Minibinder variants against the DNA polymerase III chi subunit

The target was the chi subunit of DNA polymerase III from Gammaproteobacteria.

Target sequence: MTRIDFYILKASSAGEREMFACRLTEKAFEQGHSIYIHVADETAVARLDELLWTFRADSFLPHERLDVPDADIDTPIHIGFGEEPGPHDDVLINLADDVPLFFSRFRRVAEVIGGDEAHRNAGRERYRFYRDRGYPLEAHNL

Starting binder sequence: RRKLTPEEREERFAFMWEVHDEILEVVLELVEIKDEQLEEVGDDSEGRAEIIASFLKQKGAYRDLYFALTRQ

Folding the sequences together gives this model.
Amino acid sequence: MTRIDFYILKASSAGEREMFACRLTEKAFEQGHSIYIHVADETAVARLDELLWTFRADSFLPHERLDVPDADIDTPIHIGFGEEPGPHDDVLINLADDVPLFFSRFRRVAEVIGGDEAHRNAGRERYRFYRDRGYPLEAHNL
Amino acid sequence: RRKLTPEEREERFAFMWEVHDEILEVVLELVEIKDEQLEEVGDDSEGRAEIIASFLKQKGAYRDLYFALTRQ
């Protein structure tokens, strides 16, 4: 059964959510997991694609964008948007504001919640969605 | 495209991790060299920019190598 972890940030900028997602991805990757990072749109994919290479000089996190032609590869880290999550079934990191319909295909979902009121409101709605359906939940106040 | 068996996926992952580990070792050495070079030039902004550009170019070449070795 899919396990849900909420990561609640103090900072309210979009950059803080993306930076946290990169650190979480690195940790999960080092533990041998495959990761799908779900974002809101193509602009967010482009930012994250570059950030994964540059967020720390000594990191090396090979990844693939799923929103380009011929992106069906075995690289452990994928990024994308929309309703097509690709082949991974282990760790989903959600940087979008809604629950993705495919969330239950994954063993674990990480919800990254920004510090501003709009993100917190959307996060409470997603928390209720998972709770009402009986998914295991943990909240981490950062 | 082609579906891999569970065994084939495990072998694929193990290979990709080996390539990653070897390249990461080199990237860590490049970082050490970059940091030593930056220490030597201190506050010379032109010298620092050249050192950082050289590091990024070399790391980029190892990105390309990773995908050349793993995309088969």
């Amino acid at each position: 059964m899919t396990r849900i972890d909420f990561y609640i940030l103090k900072a309210s900028s979009a950059g803080e959510r993306e930076m946290f997602a990169c650190r979480l991805t690195e940790k999960a990757f080092e533990q041998g997991h495959s990761i799908y990072i779900h974002v809101a749109d193509e602009t967010a994919v482009a930012r994250l694609d570059e950030l994964l290479w540059t967020f720390r000089a000594d990191s090396f996190l090979p990844h693939e964008r799923l929103d380009v032609p011929d992106a069906d590869i075995d690289t452990p880290i994928h990024i994308g948007f929309g309703e097509e999550p690709g082949p991974h079934d282990d760790v989903l990191i959600n940087l979008a504001d809604d629950v993705p319909l495919f969330f239950s295909r994954f063993r674990r979902v990480a919800e990254v919640i920004g510090g501003d009121e709009a993100h917190r409101n959307a996060g409470r709605e997603r928390y209720r969605f998972y709770r009402d359906r009986g998914y295991p939940l943990e909240a981490h106040n950062l | 495209r082609r579906k891999l068996t569970p065994e084939e996926r495990e072998e694929r992952f193990a290979f990709m991790w080996e390539v990653h580990d070897e390249i990461l070792e080199v990237v860590l050495e490049l970082v050490e060299i970059k940091d030593e070079q930056l220490e030597e030039v201190g506050d010379d902004s032109e010298g620092r920019a050249e050192i950082i550009a050289s590091f990024l170019k070399q790391k980029g070449a190892y990105r390309d190598l990773y995908f050349a070795l793993t995309r088969q």

All structures and effects came from comparing computational predictions of the interface, and none was measured.

1. The first mutant combined p.Phe55Tyr and p.Lys59Arg in the binder's second helix, and predicted affinity fell. In the starting design, Phe55 rested against target Ala57, while Lys59 hydrogen-bonded to the backbone of target Trp53, Ala57 and Ser59. The mutant could not be placed reliably on the target, so its contacts were unknown. Arginine's broad, flat tip may have fitted poorly where lysine's compact amine sat, but the added hydroxyl at position 55 could also have contributed. The starting sequence remained the working design.

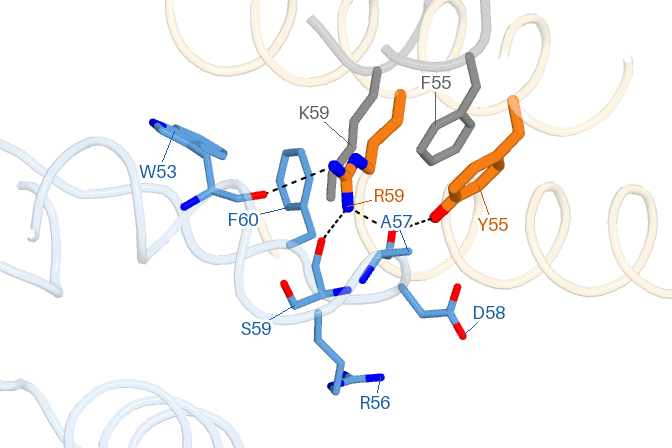
Changes p.Lys59Arg and p.Phe55Tyr, with old side chains in gray, new ones in orange, and target residues including Trp53, Ala57 and Ser59 in blue. Throughout, dashed lines are the polar contacts of just the one model drawn; the text goes by what most predictions agree on, which may be fewer bonds.

2. Predicted affinity also decreased with p.Lys59Gln alone, and the change was dropped. No dependable binding arrangement emerged. Glutamine can donate hydrogen bonds, but it is neutral and shorter than lysine, so it probably made a poorer partner for the target's backbone carbonyls.

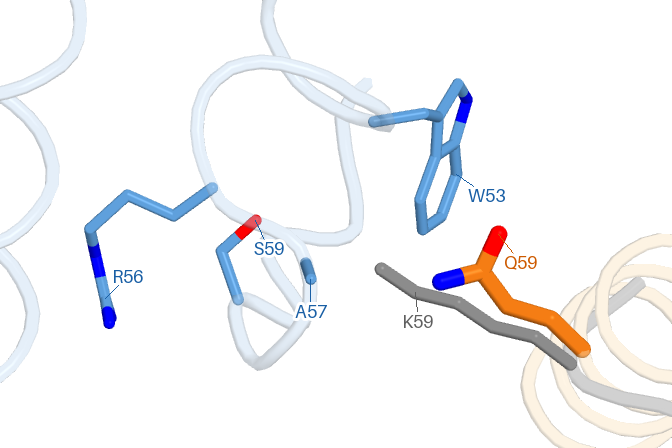
Change p.Lys59Gln beside target Trp53, Arg56, Ala57 and Ser59.

3. With p.Lys59Asn, predicted affinity fell sharply. The binder's position was again uncertain, but the still shorter amide plausibly could not reach the backbone that lysine had bonded. Together with the glutamine result, this suggested a need for reach and perhaps positive charge. Lys59 was retained.

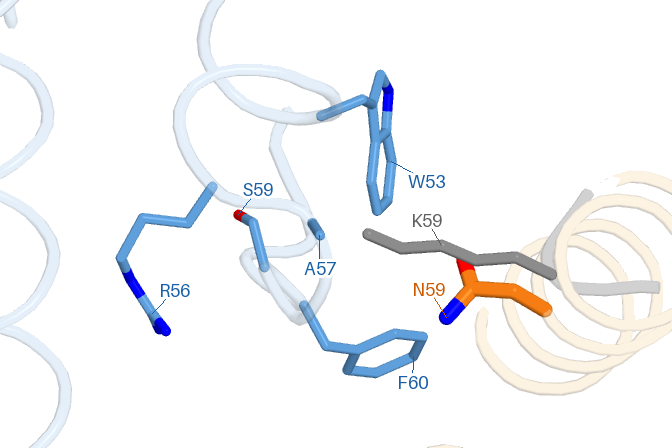
Change p.Lys59Asn with target Trp53, Ala57, Ser59 and Phe60.

4. The change p.Tyr66Ile, further along the second helix, lowered predicted affinity and was not kept. Tyr66 had lain against target Phe60 and Pro62, and the mutant gave no trustworthy complex for comparison. Isoleucine is hydrophobic, but its short, branched shape probably could not replace an aromatic face against those rings.

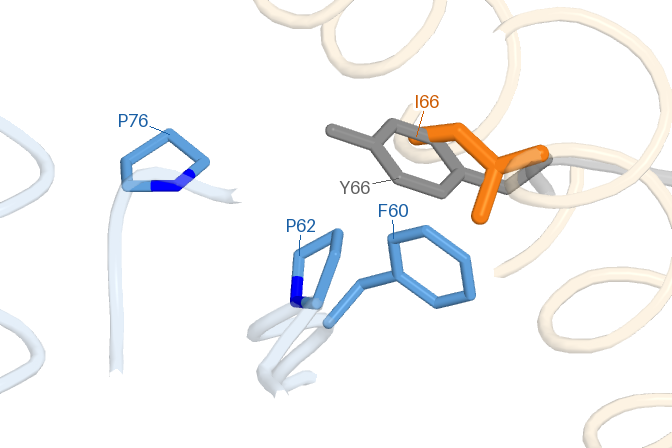
Change p.Tyr66Ile near target Phe60, Pro62 and Pro76.

5. Next came p.Arg63Tyr, for which predicted affinity decreased. Arg63, in the second helix, had leaned on target Trp53, whereas the tyrosine mutant had no well-defined placement. A rigid ring may have been harder to accommodate there than an aliphatic chain. The working design kept arginine.

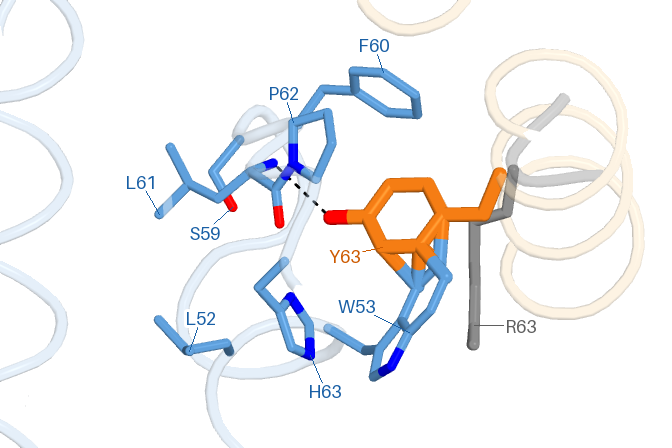
Change p.Arg63Tyr among target residues including Trp53, Phe60 and Pro62.

6. Pairing p.Met16Ser with p.Arg71His produced a large decrease in predicted affinity. Met16, in the first helix, had contacted target Asp74 and Thr75, and Arg71, in the binder's C-terminal loop, had formed a salt bridge with target Glu64. The new contacts could not be established. Serine offers little packing surface and histidine is mostly uncharged, so either change could have been costly. Neither was carried forward.

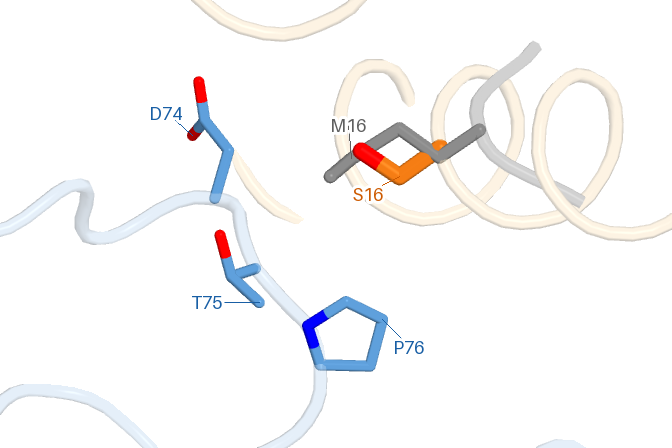
Change p.Met16Ser beside target Asp74, Thr75 and Pro76.

7. For p.Arg63Met with p.Arg71Leu, predicted affinity fell steeply, and the pair was discarded. The modelled complex was too uncertain to show whether methionine preserved the contact with target Trp53, but leucine could not form the salt bridge to target Glu64. This mutant and the previous one both lacked Arg71, which hinted that the bridge mattered, although neither isolated it.

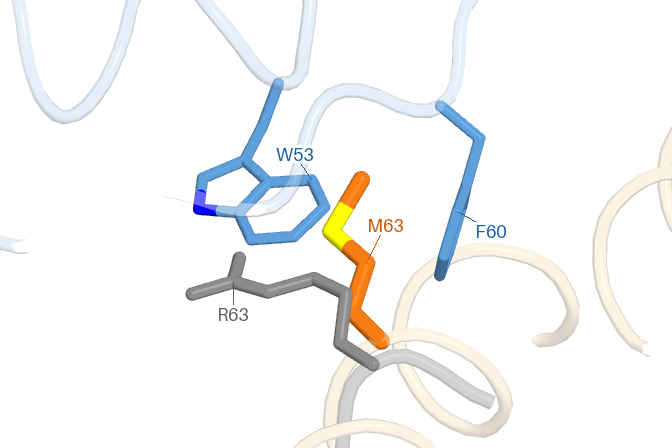
Change p.Arg63Met with target Trp53 and Phe60.

8. The first-helix change p.Val31Ala left predicted affinity essentially unchanged. Alanine touched target Asp58 as valine had, suggesting that a small side chain sufficed for this contact. With no clear gain, Val31 stayed in the working design.

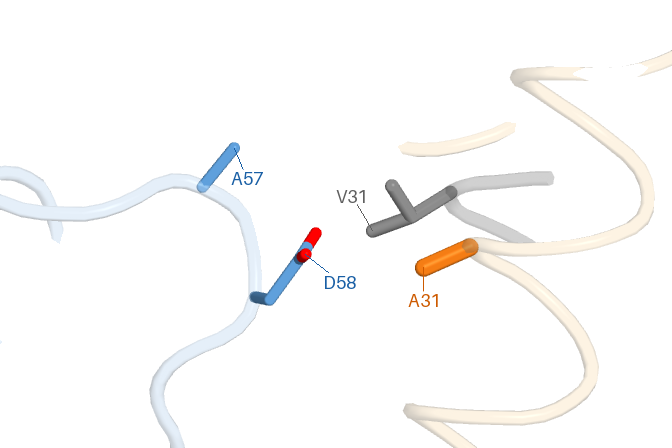
Change p.Val31Ala next to target Ala57 and Asp58.

9. With p.Trp17Arg, also in the first helix, predicted affinity rose. Tryptophan had packed against target Phe29 and Gly32. Arginine preserved that packing and added hydrogen bonds to the backbone of target Phe29, Gly32 and His33. Carbonyls are often left exposed where a helix gives way to a loop, as the target's did here, and arginine's charged donor group probably satisfied them while its stem supplied the packing. This mutant became the working design.

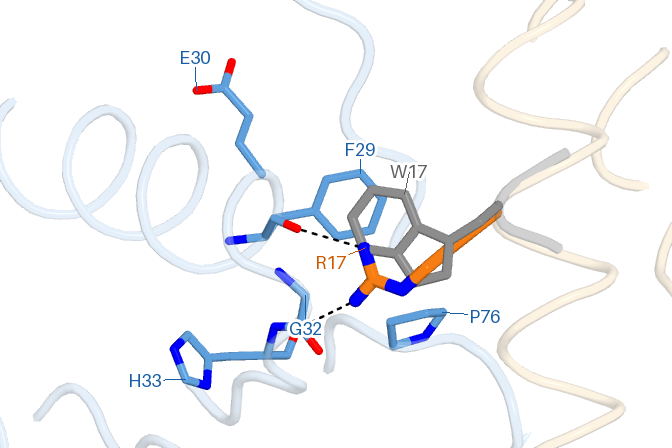
Change p.Trp17Arg facing target Phe29, Glu30, Gly32 and His33.

10. The combination of p.Val27Ile and p.Leu56Trp brought a large increase in predicted affinity. In the first helix, Ile27 maintained valine's contact with target Phe60. In the second, Leu56 had made no consistent target contact, whereas Trp56 reached target Thr54 and Ala57. Binder Phe13 lost a contact with target His88. The surface newly covered by the broad indole ring was a plausible source of the gain, but the larger isoleucine could also have helped. Both changes entered the working design.

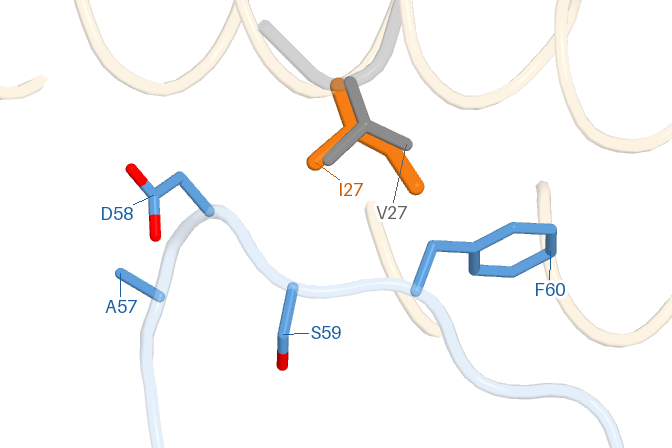
Change p.Val27Ile alongside target Ala57, Asp58, Ser59 and Phe60.

11. When p.His20Asn and p.Trp56Glu were introduced together, predicted affinity decreased. Asn20, in the first helix, reproduced histidine's contacts with target Phe29, Phe60 and Pro62, including the hydrogen bond to the Phe60 backbone. Glu56 did not maintain the packing against target Thr54 and Ala57, and binder Ile27 lost target Phe60. New contacts from binder Leu4 to target Asp74 and binder Phe13 to target His88 evidently did not compensate. The lost packing seemed the likelier cause, though a cost from asparagine was not excluded. The working design stood.

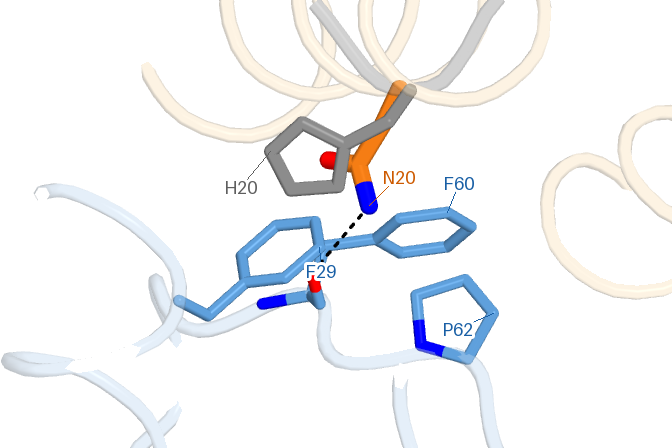
Change p.His20Asn with target Phe29, Phe60 and Pro62.

12. This mutant carried p.Ile27Leu and p.Phe55Trp, and its predicted affinity fell. Leu27 still met target Phe60 and Trp55 still met target Ala57, while binder Val31 lost its contact with that alanine. The bulkier ring may have crowded the site, but such similar contacts explained little. Both changes were set aside.

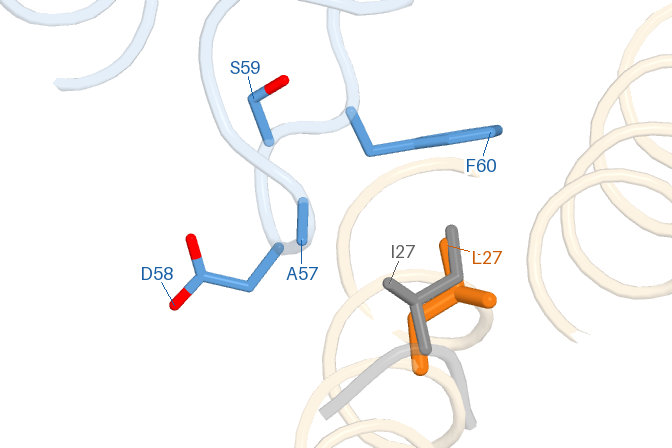
Change p.Ile27Leu by the target loop from Ala57 to Phe60.

13. The single change p.His20Arg increased predicted affinity. Arginine kept the packing against target Phe29, Phe60 and Pro62 and the hydrogen bond to the Phe60 backbone, and it added a salt bridge to target Glu30. Its length and charge probably let it reach the acid without giving up histidine's role. Contacts also shifted around target Asp74: binder Leu4 gained one, Met16 lost one, and Arg12 exchanged its salt bridge for a backbone hydrogen bond. Binder Phe13 picked up target Thr75. Arg20 was carried into the working design.

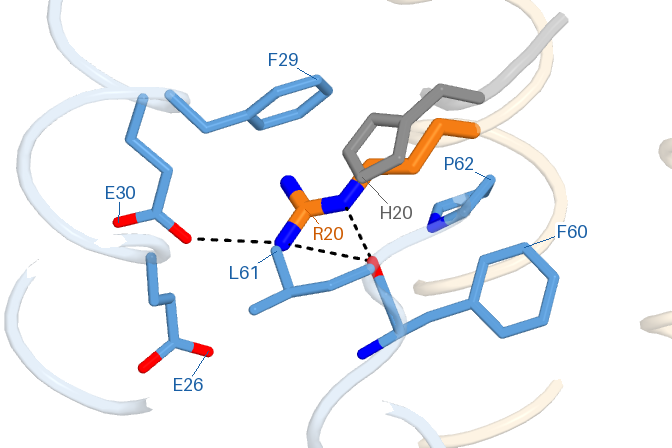
Change p.His20Arg among target Glu26, Phe29, Glu30, Phe60 and Pro62.

14. After p.Ile27Arg and p.Phe55Ala, predicted affinity fell by a wide margin. Arg27 stayed against target Phe60 and hydrogen-bonded to the backbone of target Ala57, but Ala55 no longer held any stable target contact. Binder Arg20 gained a salt bridge to target Glu26 while losing target Pro62, and binder Leu24 and Trp56 lost target Ser59 and Ala57, respectively. The added polar bonds apparently could not offset the thinner packing along this target loop. Neither change was kept.

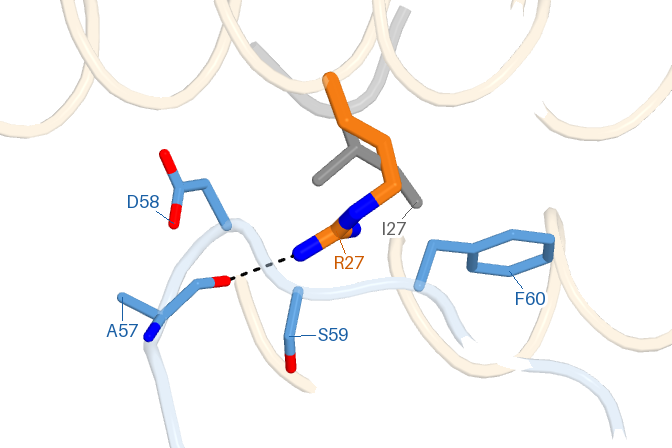
Change p.Ile27Arg near target Ala57, Asp58, Ser59 and Phe60.

15. With p.Tyr62Trp in the second helix, predicted affinity held steady. Either ring only grazed target Phe60, so the position probably lay too far out for extra bulk to help. Binder Ile27 shifted its contact from target Phe60 to Asp58 at no evident cost. Tyr62 was retained.

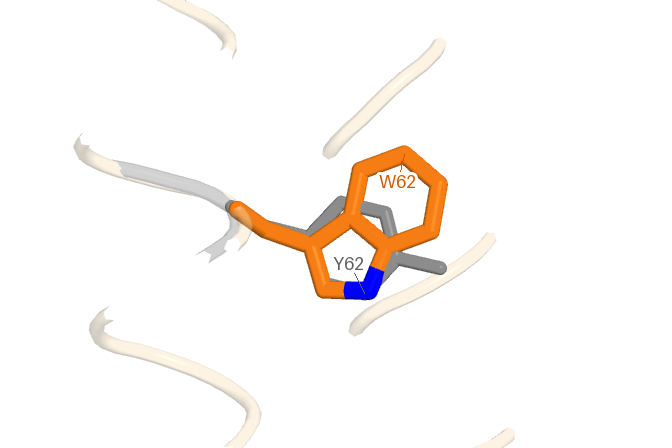
Change p.Tyr62Trp, with no target residue close enough to be drawn.

16. The change p.Arg63Ile made no clear difference to predicted affinity and was not adopted. Isoleucine preserved the contact with target Trp53 and added target Phe60. Binder Ile27 gained target Asp58, while binder Arg12 and Leu24 lost packing against target Asp74 and Ser59, respectively. Position 63 therefore appeared not to need a charge in this working design, consistent with shape having been tyrosine's difficulty earlier.

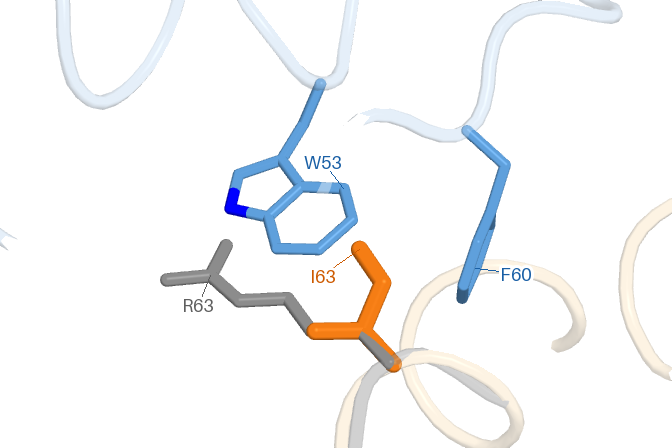
Change p.Arg63Ile beside target Trp53 and Phe60.

17. Combining p.Arg9Leu and p.Phe13Leu, early in the first helix, left predicted affinity about level. Leu9 settled against target Asp74, which arginine had only brushed. Phe13 had spanned target Asp74, Thr75, Pro76 and His88, but Leu13 reached only Pro76. At target Asp74, binder Arg12 reverted from a backbone bond to a salt bridge, and binder Met16 regained contact as Leu4 lost it. Binder Leu24 gained target Phe60, and binder Arg17 lost its hydrogen bond to target Gly32. Gains and losses may have balanced, and the working design was unchanged.

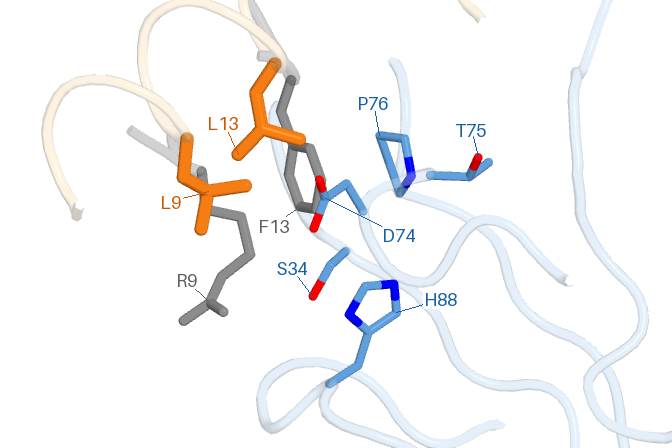
Changes p.Phe13Leu and p.Arg9Leu with target Asp74, Thr75, Pro76 and His88.

18. For p.Phe13Arg, predicted affinity stayed about the same. Arginine gave up the ring's wider contacts but packed against target Asp74 and formed a salt bridge with it. Binder Leu4, Arg12 and Met16 shifted as in the previous mutant, and binder Arg9 gained target Ile73. This target loop seemed to accept several arrangements about equally, and Phe13 was kept.

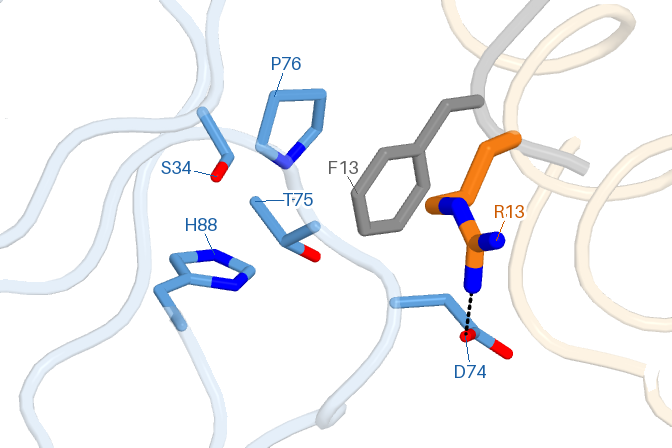
Change p.Phe13Arg near target Ser34, Asp74, Thr75, Pro76 and His88.

The best design overall was mutant 13, which carried p.Trp17Arg, p.His20Arg, p.Val27Ile and p.Leu56Trp. Its predicted affinity was far above that of the start, and its interface was modelled with confidence.

Final binder sequence: RRKLTPEEREERFAFMREVRDEILEVILELVEIKDEQLEEVGDDSEGRAEIIASFWKQKGAYRDLYFALTRQ

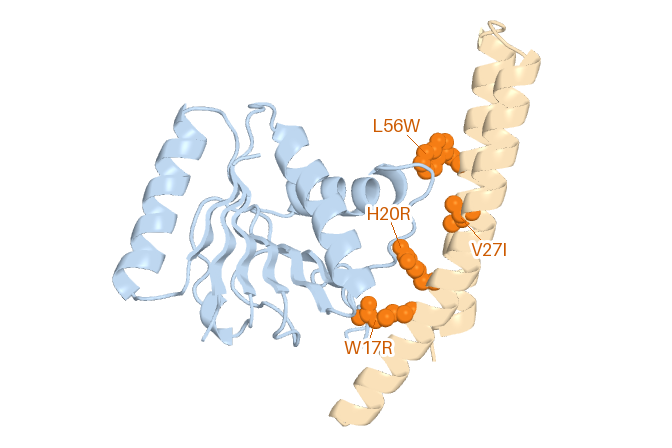
The whole final complex, with the target in pale blue, the binder in pale orange, and side chains that differ from the start as orange spheres.

Against this target, the predictions favored long, positively charged side chains that could bond to exposed backbone. Binder Lys59 served target Trp53, Arg56, Ala57 and Ser59, binder Arg17 served target Phe29, Gly32 and His33, and binder Arg20 linked the target's Phe60 backbone with its Glu30 side chain. They also favored hydrophobic cover over the target stretch from Trp53 to Pro62, with an aromatic ring at binder position 66 and, on the evidence of paired changes only, Ile27, Phe55 and Trp56. Support for binder Met16, and for binder Arg71 opposite target Glu64, likewise came only from pairs.

Binder positions 9, 13, 31 and 62 tolerated the replacements tried, and position 63 accepted isoleucine. The predictions argued against shorter, neutral side chains at 59, tyrosine at 63, isoleucine at 66, and giving up packing around target Ala57 and Phe60, even in exchange for new polar bonds.